# Side-chain edits to a minibinder for platelet-activating factor acetylhydrolase IB subunit alpha1

The target is the alpha1 subunit of platelet-activating factor acetylhydrolase IB, a chordate protein, of which this sequence may cover only one domain. Its site is a largely hydrophobic surface of helices, strands and loops, bordered by polar and charged residues.

Target sequence: MNAEDPNPAATPTPCEDIQGDGRWMSLHQRFVSDSKDKEPEVLFVGDSLIQLMHQFGIWRQLFSPLHALNFGVGGDATQHVLWRLSNGELDNISPKVVVLWVGTNNHGHNPEQICNGILAIIQVIKNKLPNAQTLVLGLLPRGKMPNPLRERNAKVNQLVQEAVSSLPHQHCFDVSSYA

The starting binder has 66 residues and three helices: MSEKTRKKLIELIRLILKVIILGYSEVSEEDRERVRELEREFNEKKGKLTKEELRDALLEFLEKVR

The two are predicted to dock like this:
Amino acid sequence: MNAEDPNPAATPTPCEDIQGDGRWMSLHQRFVSDSKDKEPEVLFVGDSLIQLMHQFGIWRQLFSPLHALNFGVGGDATQHVLWRLSNGELDNISPKVVVLWVGTNNHGHNPEQICNGILAIIQVIKNKLPNAQTLVLGLLPRGKMPNPLRERNAKVNQLVQEAVSSLPHQHCFDVSSYA
Amino acid sequence: MSEKTRKKLIELIRLILKVIILGYSEVSEEDRERVRELEREFNEKKGKLTKEELRDALLEFLEKVR
């Protein structure tokens, strides 16, 4: 692959509507609408792991006073989050903190592609929300025993941490000790 | 807010992120008990923490997570 071939993980892509029900786009449009009606201090963005955070009472207790918005969509890969953030979800808000957790669903992508997808998302956040602090959550190890997905996610975490460690306003949360 | 209280709030934020990342049932009993202890302590303040205090603690946590 030459250096000019697009990285699919870093190419903004709407999710394919396999079920024909428009569900993904409807969720996105609701998030755009919510962004027009709210003034969040904290924004959570990502896949199903982010989507499920509102189920925790302690999350609501700490983040509801900050008017936190949750833009998690189950199954999303980096290119899907990149598309949503490039297409309206950030346009009407100015959060102080953005929590980003995405990449485990990038099936068929290598660690460098996924890292660059995450960095592309960070760049969109930096461009649209220049005063925000971004916390990038590491990808969880998958499975209890060594396997290729576990190794892929660990390598992504290493690459993202290296890329982010010197950037202002960007922070990585290391999850390796939690496995 | 006192420096002691601020440090405890930052600890709570870190623990909440751990709970979110791991899922509540997978977090150690020690960590769950610490969350309950800190939650009780902040509940005793009867909502005296302002939005600004919470935001500032979160921003300080981010500076320390590097």

All structures are predicted, and changes in binding are judged by calculation rather than by experiment. Each design is compared with its parent, the best design up to that point.

## 1. Ile20Met/Asp31Glu

Ile20, in binder helix 1, rests against target Met53, Trp59 and Trp101, while Asp31 in helix 2 has no stable contact. The modelled interface improves, and both edits are kept. Met20 exchanges Trp101 for target Phe56. Its flexible chain may suit this aromatic patch, although the two edits are not tested separately.

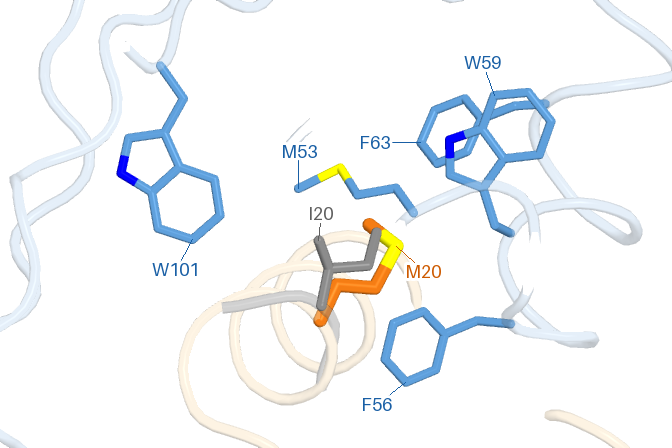
Ile20Met near target Met53, Phe56, Trp59 and Trp101, with the old side chain gray, the new one orange and target residues blue. The close-ups each come from a single predicted structure, whose polar contacts are dashed; the discussion ignores those that don't recur across predictions.

## 2. Ile13Ala/Leu17Val

In helix 1, Ile13 grazes target Leu62, and Leu17 lies against target Phe173. The calculation strongly disfavors the pair, so the parent stays. No reliable bound arrangement emerges, perhaps because shortening both side chains removes too much hydrophobic packing.

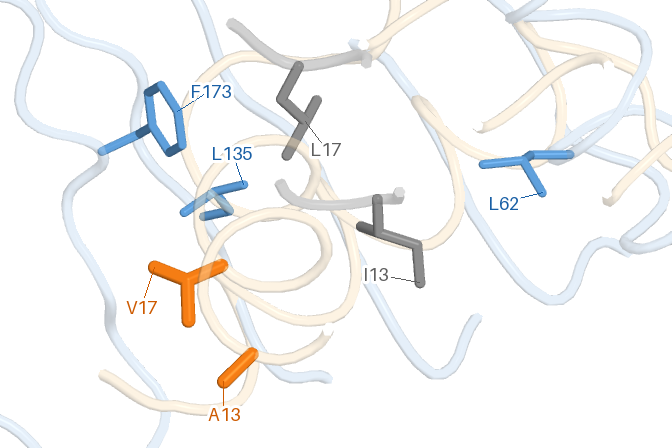
Ile13Ala/Leu17Val overlaid on the parent's pose, with target Leu62, Leu135 and Phe173.

## 3. Glu39Ile/Asn43Ile

In helix 2, Glu39 lightly contacts target Ile58 and Gln61, and Asn43 hydrogen-bonds to that glutamine. The modelled interface deteriorates sharply, and the edits are dropped. The binder cannot be placed with confidence. Isoleucine side chains cannot hydrogen-bond, so the loss of polar partners for Gln61 may contribute.

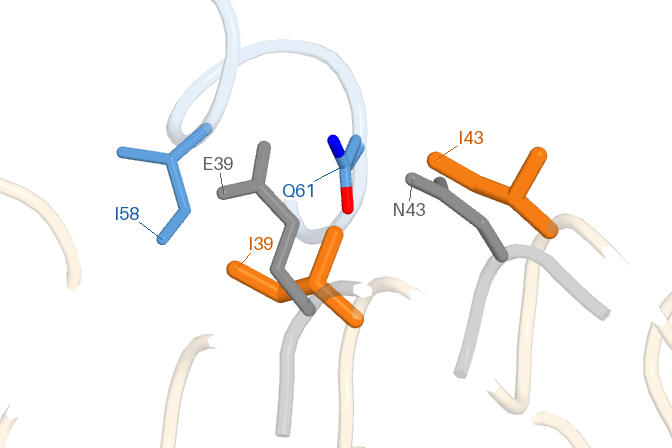
Glu39Ile/Asn43Ile overlaid on the parent's pose, with target Ile58 and Gln61.

## 4. Phe42Tyr

Phe42, in helix 2, makes no persistent contact with the target. With tyrosine the modelled interaction gets stronger, and this design becomes the parent. Tyr42 lies against target Gln61 and Leu62 and hydrogen-bonds to the Gln61 backbone. The added hydroxyl probably anchors the ring to the target helix.

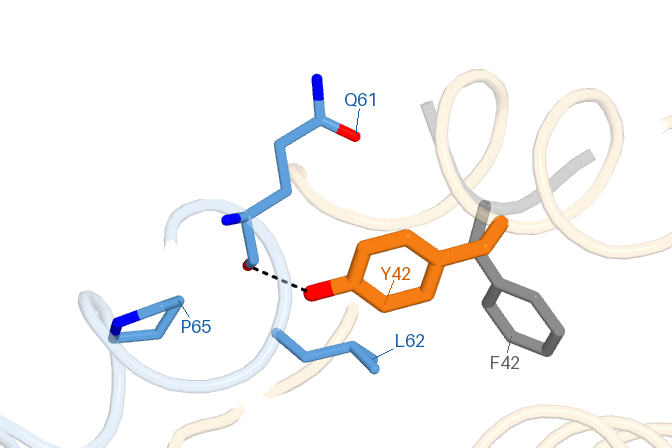
Phe42Tyr beside target Gln61, Leu62 and Pro65.

## 5. Lys18Phe/Leu22Ala

Lys18 brushes target Phe173, and Leu22, further along helix 1, meets target Tyr178. The design is heavily disfavored by the calculation and set aside. Phe18 reaches target Val175 and Tyr178, but Ala22 loses contact, and binder Asn43 loses its hydrogen bond. The new ring apparently fails to compensate, or is itself disruptive.

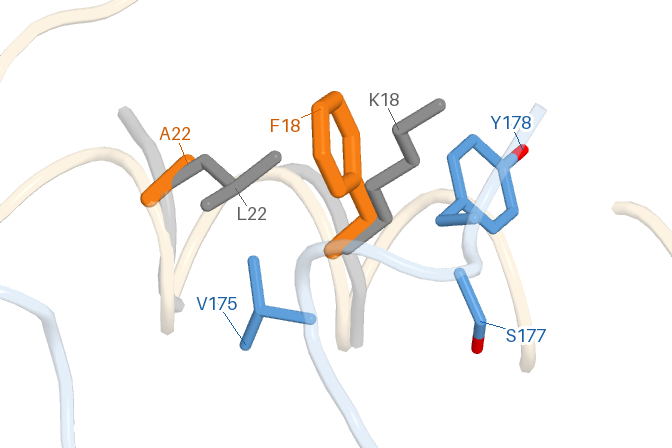
Lys18Phe/Leu22Ala with target Val175, Ser177 and Tyr178.

## 6. Leu54Tyr/Leu59Met

In helix 3, Leu54 sits against target Pro65 and Leu66, and Leu59 against target Gln133. The modelled interaction becomes much weaker, and both leucines stay. The new residues keep those partners and Met59 adds target Val97, although the Asn43 hydrogen bond disappears. These contacts do not readily explain so large a decline.

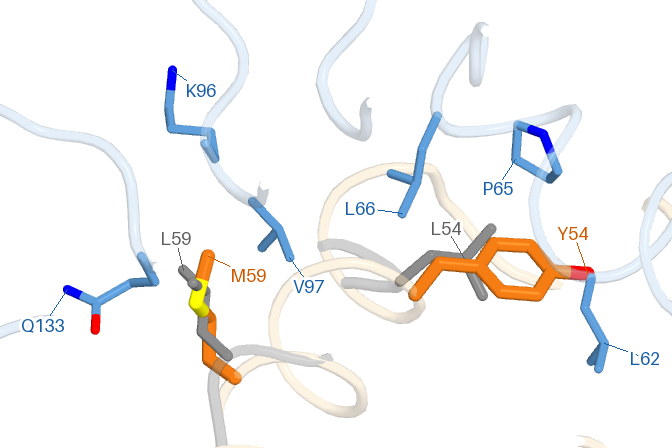
Leu54Tyr/Leu59Met with target Pro65, Leu66, Val97 and Gln133.

## 7. Leu17Thr/Leu22Phe

These helix 1 leucines contact target Phe173 and Tyr178, respectively. Replacing them makes the modelled interface deteriorate markedly, and the parent is retained. Thr17 still meets Phe173, while Phe22 adds target Leu140 and Val175. A small polar residue may serve hydrophobic position 17 poorly, but the bulkier Phe22 could also be responsible.

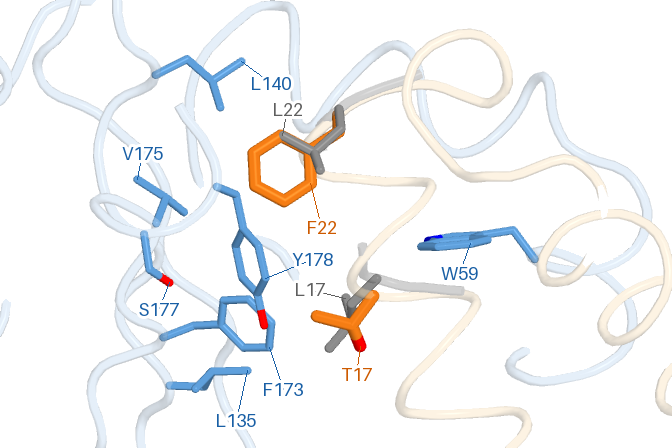
Leu17Thr/Leu22Phe with target Leu140, Phe173, Val175 and Tyr178.

## 8. Arg55Asp

Arg55, in helix 3, forms a salt bridge with target Glu41 and lies alongside target Lys96. Aspartate is strongly disfavored by the calculation and is not kept. Asp55 pairs with Lys96 but brings negative charge close to Glu41, a repulsion that probably outweighs the new salt bridge.

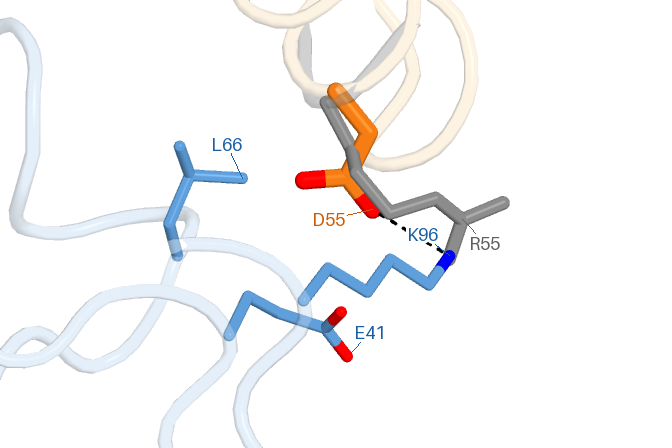
Arg55Asp beside target Glu41, Leu66 and Lys96.

## 9. Glu26Gly

Glu26 occupies a binder loop and has no lasting target contact. The modelled interface improves, and glycine is carried forward. Gly26 has no stable partner either, so contacts leave the gain unexplained. Glycine's backbone freedom may ease the turn between helices.

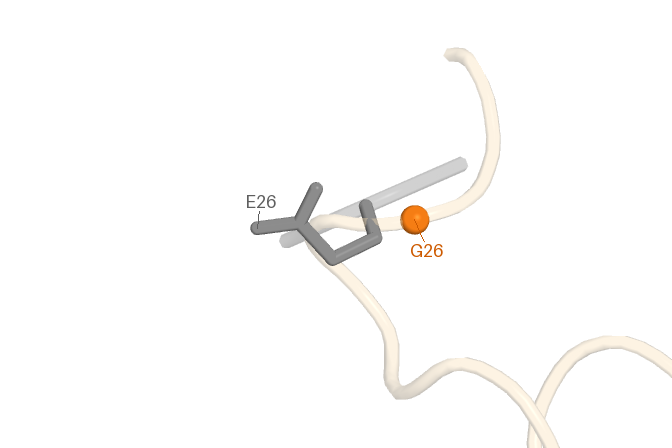
Glu26Gly, with no target residue near enough to be drawn.

## 10. Tyr42Arg

Binder Tyr42 contacts target Gln61 and Leu62, with a hydrogen bond to the Gln61 backbone. The modelled interaction gets far weaker, so tyrosine remains. The prediction yields no dependable placement. Since arginine can also donate hydrogen bonds, the ring's shape and rigidity probably matter.

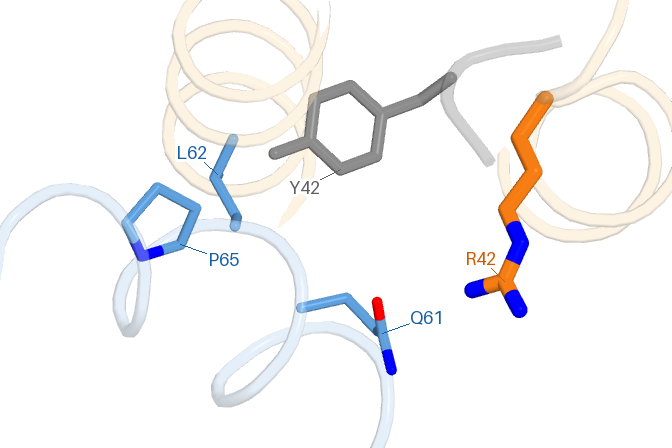
Tyr42Arg overlaid on the parent's pose, with target Gln61, Leu62 and Pro65.

## 11. Leu62Val

The binder's own Leu62, in helix 3, touches target strand residues Val97, Gln133, Leu135 and His171, with a backbone hydrogen bond to the last. The calculation favors valine, which joins the parent. Val62 keeps all of these except Gln133, and binder Leu58 and Leu59 gain target Phe63 and Lys96, respectively. The shorter side chain may let the helix seat better.

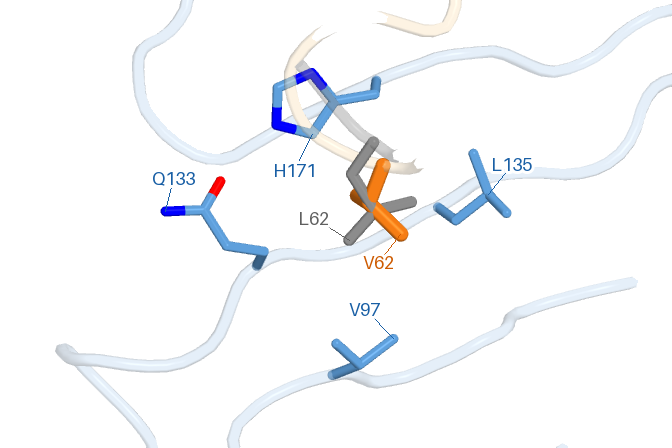
Leu62Val among target Val97, Gln133, Leu135 and His171.

## 12. Leu12Phe/Glu63Arg

Leu12 in helix 1 only skims target Leu62, as Glu63 in helix 3 does target Gln133 and His171. The modelled interaction strengthens, and both edits are adopted. Phe12 has no stable contact and Arg63 remains peripheral, but binder Val19 gains target Phe56 and Ile58, and binder Glu39 hydrogen-bonds to target Gln61. The benefit seems indirect and cannot be assigned to either edit.

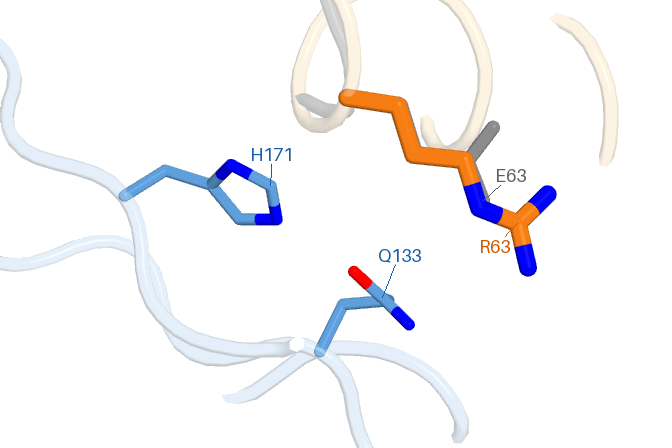
Glu63Arg beside target Gln133 and His171.

## 13. Ile21Ala

Ile21, in helix 1, nestles among target Trp101, Leu137, Phe173 and Val175. The modelled interface is essentially unchanged, and the parent stands. Ala21 retains Trp101 and Val175, while binder Leu17, Met20 and Leu22 pick up contacts that may offset the lost bulk.

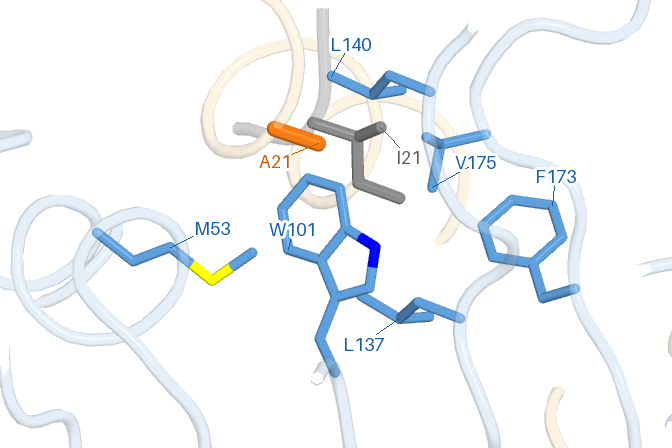
Ile21Ala among target Trp101, Leu137, Phe173 and Val175.

## 14. Arg55Ile

Binder Arg55 still contacts target Lys96 and pairs with target Glu41. The calculation shows no clear preference, so arginine stays. Ile55 touches both residues and adds target Leu66. The salt bridge thus appears replaceable by packing, supporting repulsion as the explanation for aspartate's effect.

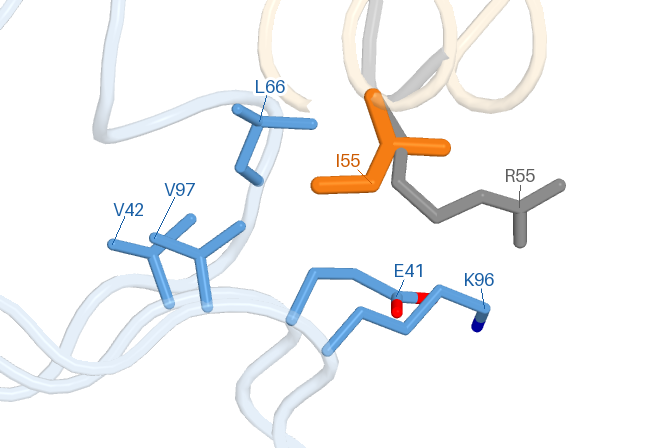
Arg55Ile with target Glu41, Leu66 and Lys96.

## 15. Arg66Ala

Arg66, the binder's last residue, has no consistent target partner. The modelled interaction holds about level, and the edit is not adopted. Ala66 also lacks a partner, suggesting that this side chain contributes little.

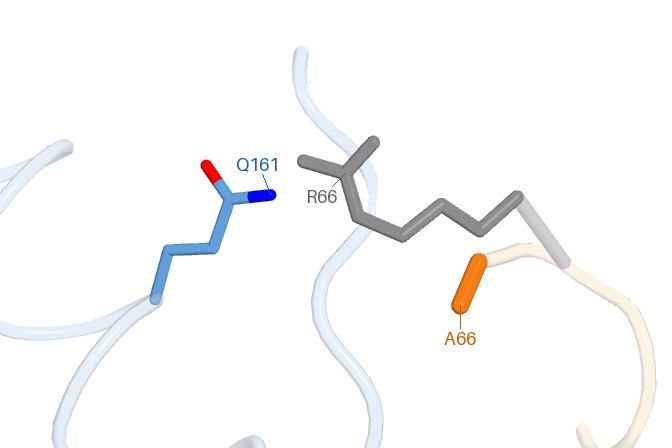
Arg66Ala with target Gln161.

## What the predictions favor

Design 12 is the best overall, with a modelled interface far better than the starting one. It carries Leu12Phe/Ile20Met/Glu26Gly/Asp31Glu/Phe42Tyr/Leu62Val/Glu63Arg.

Final sequence: MSEKTRKKLIEFIRLILKVMILGYSGVSEEERERVRELEREYNEKKGKLTKEELRDALLEFVRKVR

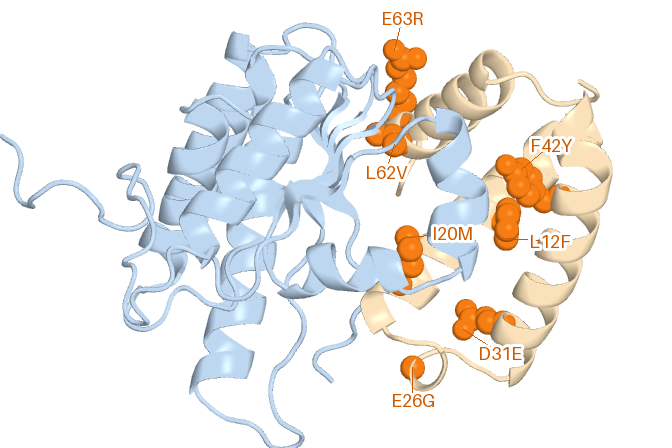
The final complex, with the target pale blue, the binder pale orange and side chains that differ from the start as orange spheres.

The predictions favor a hydrophobic face on binder helices 1 and 3. In helix 1, Ile13, Leu17 and Met20 cover target Leu62, Phe173 and the patch around Trp59, while position 21 tolerates alanine. In helix 3, leucines at 54, 58 and 59 span target Pro65, Phe63 and Val97, and valine is preferred to leucine at 62. Helix 2 is best served by tyrosine at 42 and polar residues at 39 and 43, near target Gln61. Glycine is favored at loop position 26, and position 55 accepts arginine or isoleucine.

The calculations argue against negative charge at 55, beside target Glu41, and against arginine at 42. They also disfavor shrinking 13 and 17, placing isoleucines at 39 and 43, and the combinations that put aromatic rings at 18, 22 or 54, although these cautions rest on paired edits whose individual effects are unknown.